# Nanobody design review: a Flavobacteriaceae GNAT family acetyltransferase

Target sequence: MTINLLTTENITVEMENQMVKLFKQLNPGLQLNPLAKIMEKKNQLSLVYCQEGDQIIGMASMCTYNVFSGSKGIVEDVVVDTAYRGRGLGRQLMEKLLTIAEQKGLTEVLLFTGNHRQSAIRLYTKLGFEKSQSGMYRLKLDQN

Starting nanobody, numbered sequentially along the chain: EVQLVESGGGLVQAGGSLRLSCVASGITVKDHALAWYRQPPGNERDWVATIEDENTYYADSVKGRFTVSRDNAKNTLYLQMNSLEPEDTATYYCWDQANNIWGQGTLVTVSS

Here is the predicted structure of the unmutated complex.
């Protein structure tokens, strides 16, 4: 198994097809942005993926941004293929993203996780994450 | 301060059963992703089974024969191994994903 960073140089149509199928395990009803859109240079995305042979079996993303208060990342779209869950791939994907965060000089990395995901919370705590005292407020915007 | 201690290994005839235990301290087994791995003699560690939140996962080679479970009151992870085969001979290790901590292992020998 190998974990790699997706680049514009290594993208193939087959990789995109596999990533779309993999993401639909996480949220099957969501209409997805095309890979070309999310890989635009202005988006500042780090997408890491795990392969076994030619099969993509896991992925995770981090978007980065700069504001007055720091250089920050936010982790999104962590998914491991159901047939490969339980083998620590989620940990390995997160460690790769945190290595990239360090290389980029980020001052913090954010993520959101459900309160019921106790094993994930324990993993994130061991990786150095702390529960924020700030709450999350969401406003859904229509795409009509 | 996190410790995992495996027990229950031994010699068993092919077709037999064993139950392995992994007693944890320094963590709460209910809240952690915990796994069994095995290392056959002279080989690398192979994943066997995992319990994570309310889900269980199994390697194809053990599906239907092995069952992972836990007893939250005893803070203990179990591996019930049925229909044992000589290929199941290995040292079995308990692993905590969050801390990346291993137990010392318990040897299972399956004779033909």
């Amino acid at each position: 198994m190998t974990i790699n960073l997706l680049t514009t140089e290594n993208i193939t149509v087959e990789m995109e097809n596999q990533m779309v199928k993999l993401f639909k395990q996480l949220n099957p009803g969501l209409q997805l942005n095309p890979l070309a859109k999310i890989m635009e240079k202005k988006n500042q995305l780090s997408l890491v993926y795990c392969q076994e042979g030619d099969q993509i079996i896991g992925m995770a993303s981090m978007c980065t941004y700069n504001v007055f208060s720091g250089s920050k990342g936010i982790v999104e779209d962590v998914v491991v293929d159901t047939a490969y869950r339980g083998r620590g791939l989620g940990r390995q994907l997160m460690e790769k993203l945190l290595t990239i965060a360090e290389q980029k000089g980020l001052t913090e990395v954010l993520l959101f996780t459900g309160n019921h995901r106790q094993s994930a919370i324990r993993l994130y705590t061991k990786l150095g994450f702390e529960k924020s005292q700030s709450g999350m407020y969401r406003l859904k915007l229509d795409q009509n | 301060e996190v410790q995992l201690v495996e027990s229950g290994g031994g010699l068993v005839q092919a077709g037999g059963s064993l139950r392995l235990s992994c007693v944890a301290s320094g963590i709460t087994v209910k809240d952690h992703a915990l796994a069994w791995y095995r290392q056959p003699p002279g080989n690398e560690r192979d994943w066997v089974a995992t319990i994570e939140d309310e889900n269980t996962y199994y390697a194809d080679s053990v599906k239907g024969r092995f069952t992972v479970s836990r007893d939250n009151a005893k803070n203990t992870l179990y591996l019930q191994m049925n229909s044992l085969e000589p290929e199941d001979t290995a040292t079995y290790y308990c692993w905590d994903q969050a801390n990346n901590i291993w137990g010392q292992g318990t040897l299972v020998t399956v004779s033909s």

All structures and binding outcomes here are computed predictions, with no measured affinities behind them.

## Step 1: Positions 31, 32 and 99

The binder takes serine in place of Asp31 and aspartate in place of both His32 and Asn99. Asp31 forms a salt bridge with target Arg122, His32 rests against that arginine, and Asn99 hydrogen-bonds to target Lys126.

Predicted binding is essentially unchanged, so the starting design remains the current lead. Both new aspartates pair with Arg122, and Asp99 also with Lys126, but losing the Asp31 bridge may offset this.

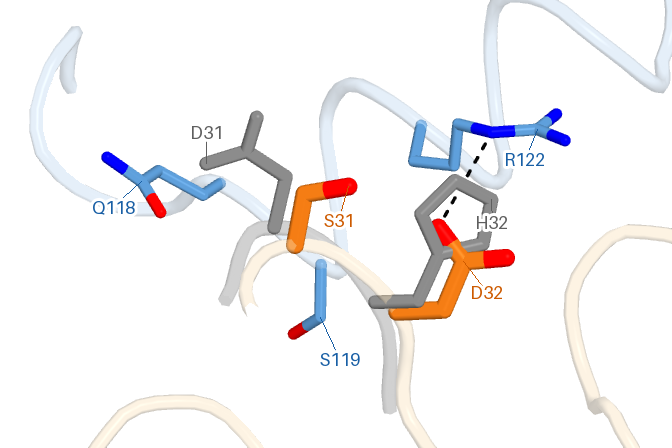
Serine in place of Asp31 and aspartate in place of His32 (old side chains gray, new orange), with target Gln118, Ser119 and Arg122 in blue. Throughout, dashed lines are the polar contacts of just the one model drawn; the text follows the consensus of the predictions, so the two can differ.

## Step 2: Position 53

Glutamine goes in place of binder Asp53, which hydrogen-bonds to both the backbone and side chain of target Ser119.

The swap is predicted to impair binding and is dropped. The variant cannot be placed reliably, but a longer, neutral side chain probably fits these close hydrogen bonds less well.

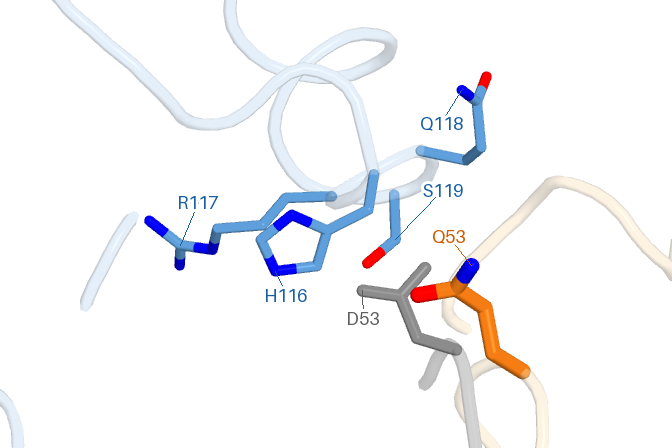
Glutamine in place of Asp53, with target His116 through Ser119.

## Step 3: Positions 32, 97 and 99

Aspartate returns in place of binder His32 and Asn99, which touch target Arg122 and Lys126 respectively. Glutamate also goes in place of Gln97, which lies against target Arg91 and bonds to it through its own backbone.

This is a predicted gain and becomes the current lead. The aspartates form the same salt bridges as in step 1, while Asp31 loses its own. Glu97 contacts target Gly88 and Arg91 without the backbone bond. Added negative charge plausibly suits this basic surface, though no single swap can be credited.

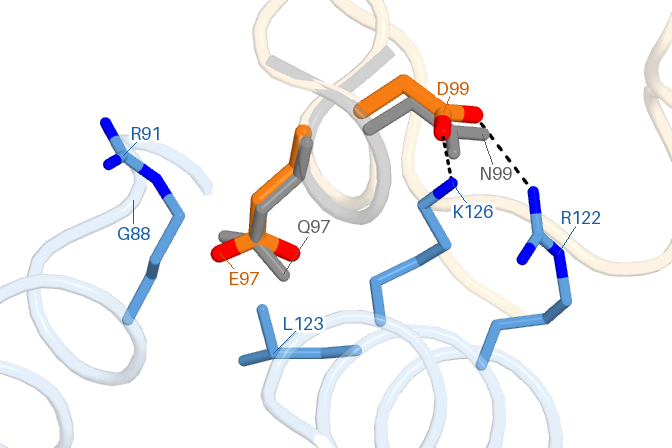
Glutamate in place of Gln97 and aspartate in place of Asn99, with target Arg91, Arg122 and Lys126.

## Step 4: Position 31

Tryptophan goes in place of binder Asp31, which touches target Arg122 and shares a backbone hydrogen bond with Ser119.

Expected binding stays level, and the current lead stands. Trp31 keeps both contacts and adds target Gln118. The backbone bond needs no particular side chain, which may explain the tolerance.

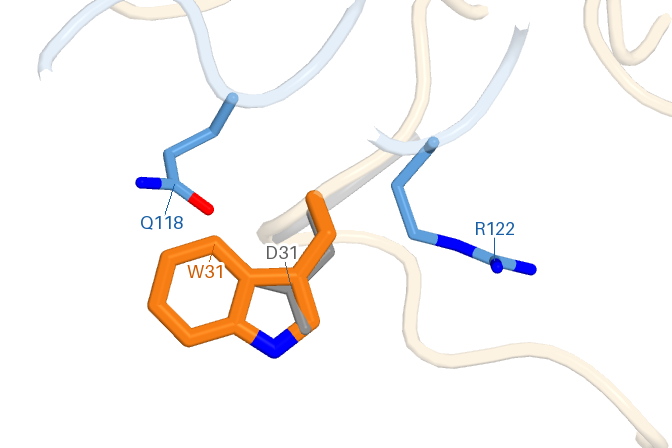
Tryptophan in place of Asp31, with target Gln118 and Arg122.

## Step 5: Positions 31, 50 and 53

The binder receives glutamate in place of both Asp31 and Asp53, and valine in place of Thr50. Both aspartates hydrogen-bond to target Ser119, and Thr50 to the backbone of target Gly86.

A large predicted loss rules the set out, and its contacts are uncertain. Lengthening residue 53 may hurt as in step 2, but the effects cannot be separated.

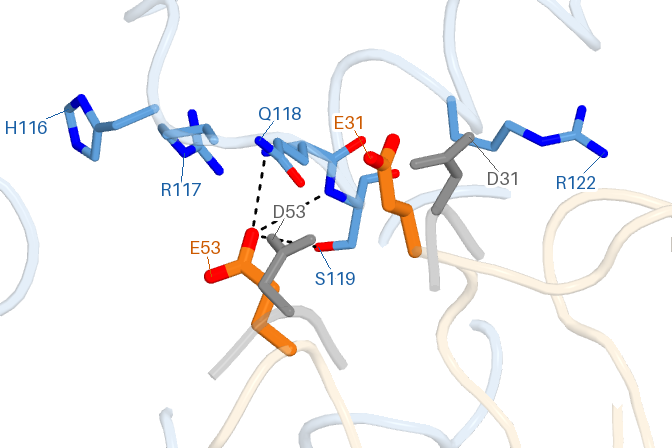
Glutamate in place of Asp53 and Asp31, with target Gln118, Ser119 and Arg122.

## Step 6: Positions 33, 57 and 95

This step puts aspartate in place of binder Ala33, which grazes target Ser119, and valine in place of both Tyr57 and Trp95. Tyr57 covers target Arg85 and Gly86, and Trp95 covers Gly88.

The variant is expected to be a much weaker binder and is discarded. No dependable complex emerges. Shrinking two aromatic residues may strip contact from the target loop, and the new charge could also contribute.

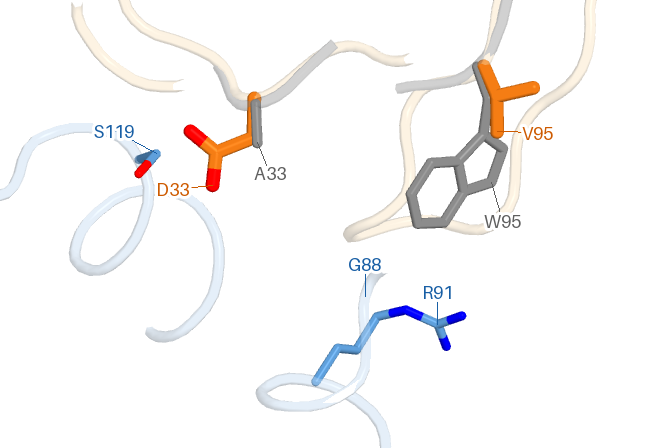
Aspartate in place of Ala33 and valine in place of Trp95, laid onto the earlier pose, with target Gly88, Arg91 and Ser119.

## Step 7: Position 57

Arginine goes in place of binder Tyr57, whose ring lies against target Arg85 and Gly86.

This swap alone is predicted to impair binding severely, so tyrosine stays. The geometry is unresolved, but repulsion from Arg85 is a likely cause.

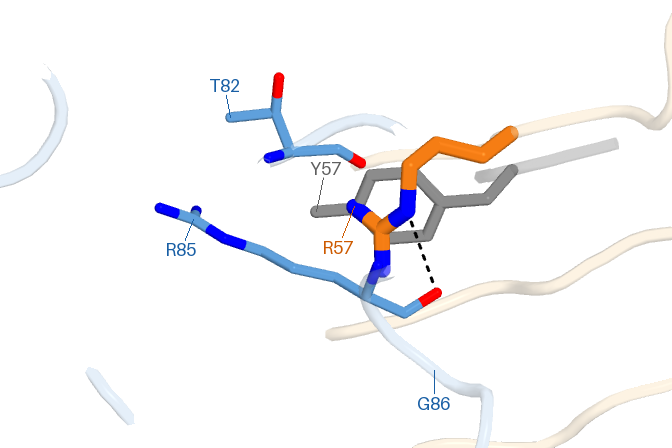
Arginine in place of Tyr57, with target Thr82, Arg85 and Gly86.

## Step 8: Position 50

Glycine goes in place of binder Thr50, which touches target Gly86 and hydrogen-bonds to its backbone.

The swap is predicted to improve binding and joins the current lead. Gly50 hardly reaches the target, but binder framework residues Tyr37 and Trp47 now bond to the backbones of target Arg87 and Gly86 respectively. Removing the side chain seems to let the loop settle closer, outweighing some packing lost by binder Asp32 and Glu52.

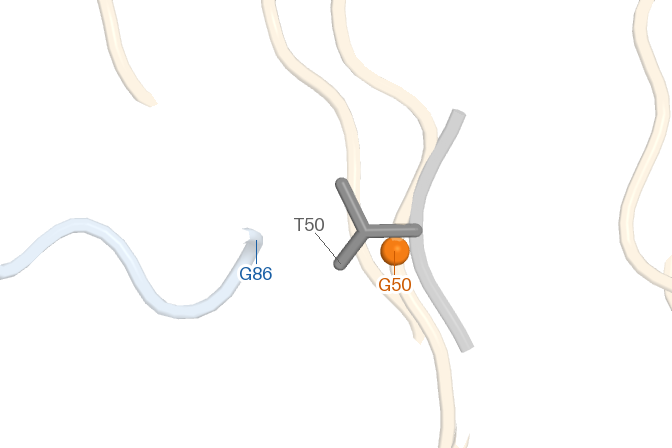
Glycine in place of Thr50, with target Gly86.

## Step 9: Positions 31, 35 and 57

The binder takes tyrosine in place of Asp31, valine in place of Ala35 and arginine in place of Tyr57. Asp31 contacts target Gln118, Ser119 and Arg122, Ala35 brushes Gly86, and Tyr57 covers Arg85 and Gly86.

The predicted loss is large, and nothing carries forward. Tyr31 retains only Gln118, while Val35 meets Gly86. Arg57 bonds to the target Thr82 backbone but sits near the positive Arg85, consistent with the repulsion suspected in step 7.

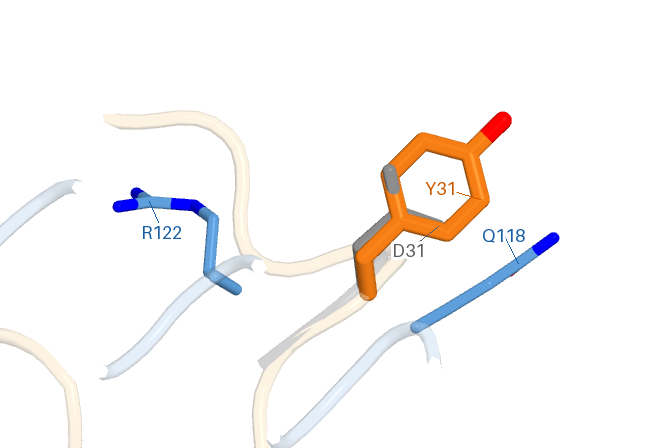
Tyrosine in place of Asp31, with target Gln118 and Arg122.

## Step 10: Position 32

Serine goes in place of binder Asp32, a salt-bridge partner of target Arg122.

A weaker binder is expected, so aspartate stays. Ser32 still touches Arg122, and binder Asp96 picks up a bridge to it, but Asp31 loses its hold on target Ser119 and Arg122. An acid at 32 may help organize this whole patch.

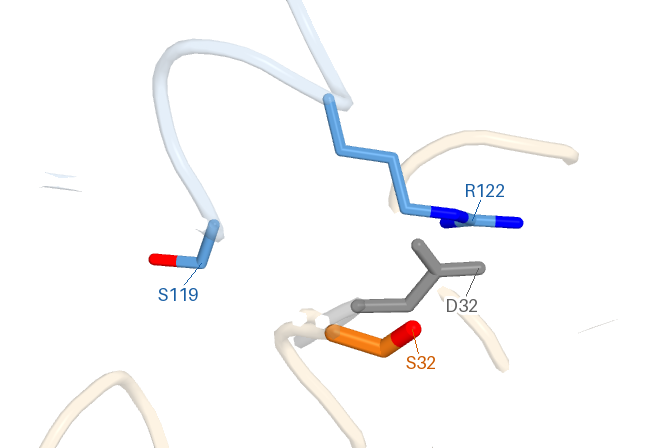
Serine in place of Asp32, with target Ser119 and Arg122.

## Step 11: Position 98

Glutamine goes in place of binder Ala98, which nestles against target Arg122 and Lys126 while its backbone bonds to Arg91.

The result is a predicted loss, and the swap is dropped. Gln98 reaches target Ser119, Arg122 and Leu123, but the Arg91 bond disappears, as does binder Asp31's bond to Ser119. The longer side chain probably displaces its neighbors.

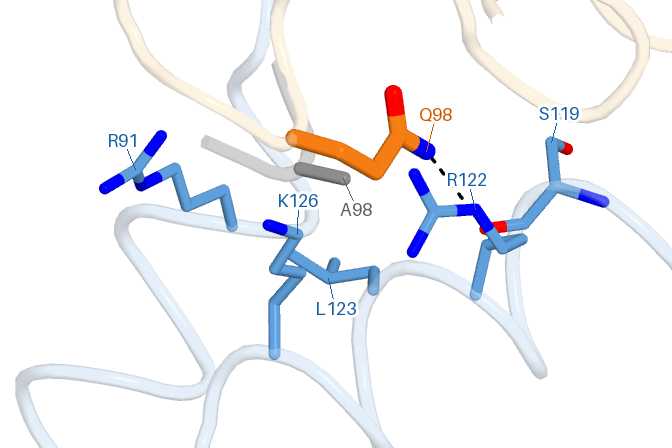
Glutamine in place of Ala98, with target Arg91, Ser119, Arg122 and Leu123.

## Step 12: Position 57

Asparagine goes in place of binder Tyr57, again removing the ring from target Arg85 and Gly86.

Expected to be a stronger binder, this variant becomes the current lead. Asn57 hydrogen-bonds to the backbones of target Thr82 and Arg85 and touches Ala83. Binder Glu52 trades its bond to target Ser119 for one to the Gly86 backbone. A short, neutral amide appears well matched to the loop's exposed peptide groups.

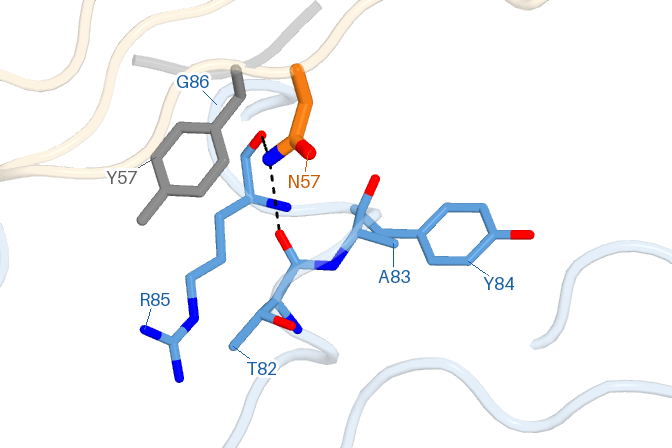
Asparagine in place of Tyr57, with target Thr82 through Gly86.

## Step 13: Position 100

Histidine goes in place of binder Asn100, which leans on target Arg91.

The swap is predicted to impair binding and is set aside. His100 keeps the same contact, so there is no clear local explanation, although binder Asp31 loses its packing against target Gln118 and Arg122.

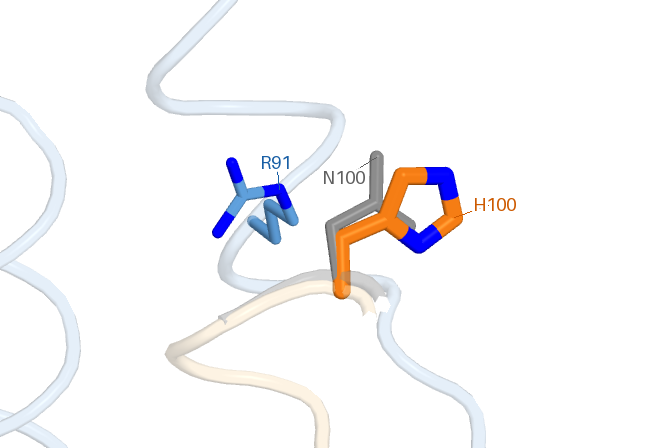
Histidine in place of Asn100, with target Arg91.

## Step 14: Position 99

Tryptophan goes in place of binder Asp99, which touches target Lys126 and forms a salt bridge with it.

Little changes in predicted binding, and the current lead is retained. Trp99 rests against Lys126, suggesting that the bridge is dispensable or that ring packing compensates.

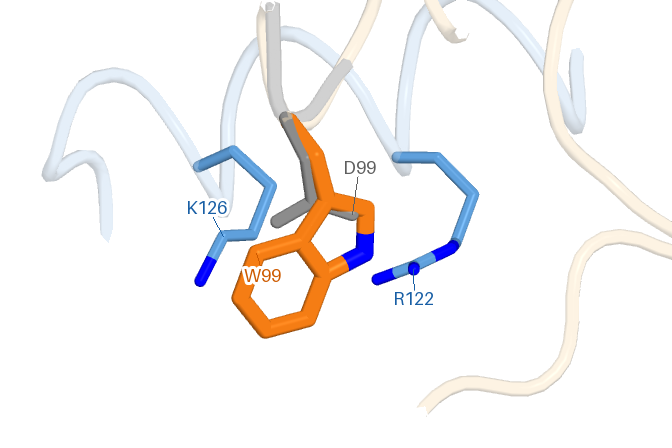
Tryptophan in place of Asp99, with target Arg122 and Lys126.

## Step 15: Position 97

Tyrosine goes in place of binder Glu97, which sits among target Gly88, Arg91 and Leu123 and hydrogen-bonds to the Arg91 backbone.

A large predicted loss keeps glutamate in place. Tyr97 holds those neighbors and adds a bond to the target Gly90 backbone, so the contacts alone do not explain the drop. This site begins a helix, where backbone amides may prefer a negative charge.

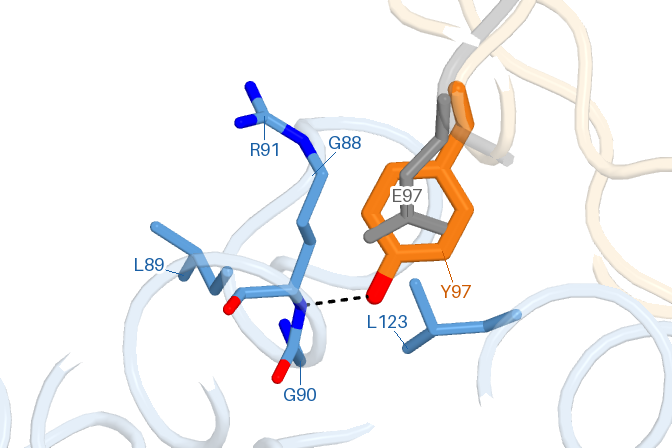
Tyrosine in place of Glu97, with target Gly88, Gly90, Arg91 and Leu123.

## Step 16: Position 97

Histidine now goes in place of binder Glu97, in the same niche beside target Gly88, Arg91 and Leu123.

This too is expected to be a much weaker binder and is rejected. His97 bonds to the Gly88 and Arg91 backbones but loses Leu123. Hydrogen bonds from a ring apparently cannot replace glutamate's charge or slim shape.

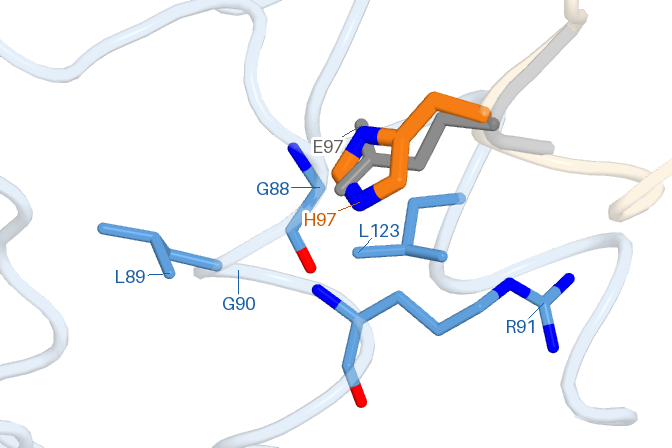
Histidine in place of Glu97, with target Gly88, Gly90, Arg91 and Leu123.

## Step 17: Positions 50, 95 and 100

The binder takes threonine in place of Gly50, histidine in place of Trp95 and aspartate in place of Asn100. Gly50 skims target Gly86, Trp95 covers Gly88, and Asn100 meets Arg91.

Together they are predicted to impair binding sharply and are not kept. No trustworthy pose is available. Threonine reverses step 8 and probably contributes, while the other swaps' shares are unknown.

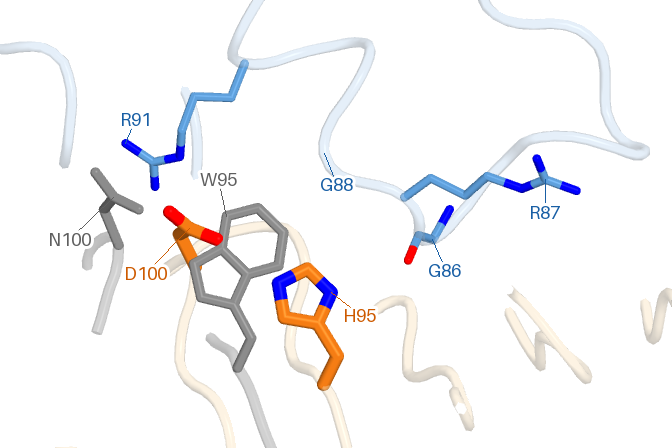
Histidine in place of Trp95 and aspartate in place of Asn100, with target Gly88 and Arg91.

## Step 18: Positions 52, 55 and 97

The binder receives arginine in place of Glu52, threonine in place of Asn55 and methionine in place of Glu97. Glu52 contacts target Arg85 and Gly86, Asn55 just reaches Arg85, and Glu97 bonds to Arg91.

The predicted loss is large, leaving the current lead unchanged. New contacts cannot be assigned with confidence, but removing two acids and adding a base probably clashes with this arginine-rich site.

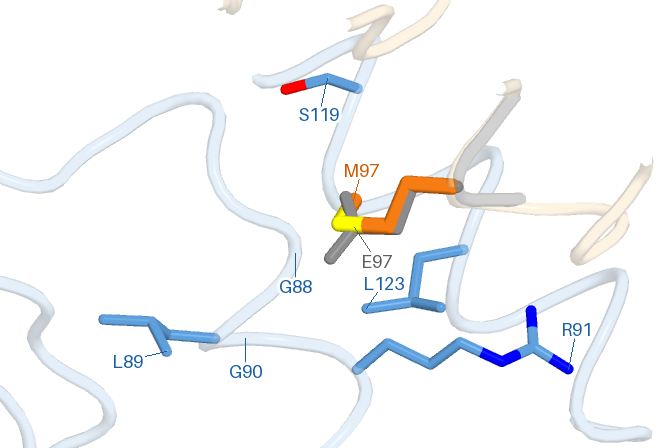
Methionine in place of Glu97, with target Gly88, Arg91 and Leu123.

## What this target wants

The best design is the one from step 12, carrying Asp32, Gly50, Asn57, Glu97 and Asp99. It is expected to be a much stronger binder than the start, with moderate confidence in its modelled interface.

Final sequence: EVQLVESGGGLVQAGGSLRLSCVASGITVKDDALAWYRQPPGNERDWVAGIEDENTNYADSVKGRFTVSRDNAKNTLYLQMNSLEPEDTATYYCWDEADNIWGQGTLVTVSS

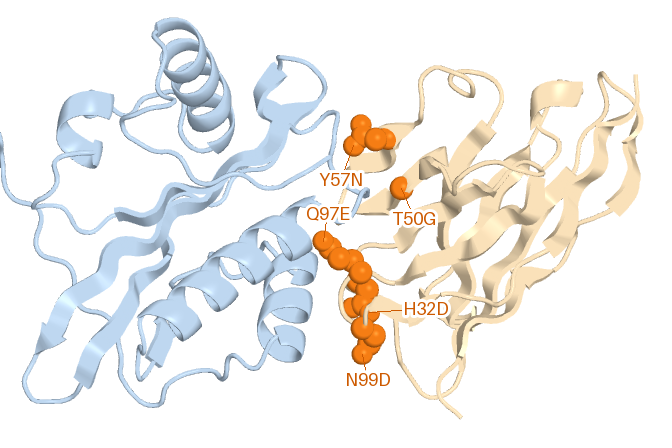
The final complex, target pale blue and binder pale orange, with side chains that differ from the start as orange spheres.

Against the target's basic helices, the predictions favor acidic binder residues: glutamate at 97 beside Arg91, and aspartate at 32 facing Arg122. They also favor keeping binder Asp53 on target Ser119, a small alanine at 98 and asparagine at 100. Positions 31 and 99 are more permissive, each accepting tryptophan without benefit.

Along the target loop from Thr82 to Gly88, they favor hydrogen bonds to the backbone, from asparagine at 57 and from binder Tyr37 and Trp47 once glycine occupies 50. Binder Glu52 and Trp95 also contact this loop, though neither is tested alone.

The swaps to avoid, on these predictions, are arginine at 57, aromatic rings at 97, longer side chains at 53 or 98, and removal of the acid at 32.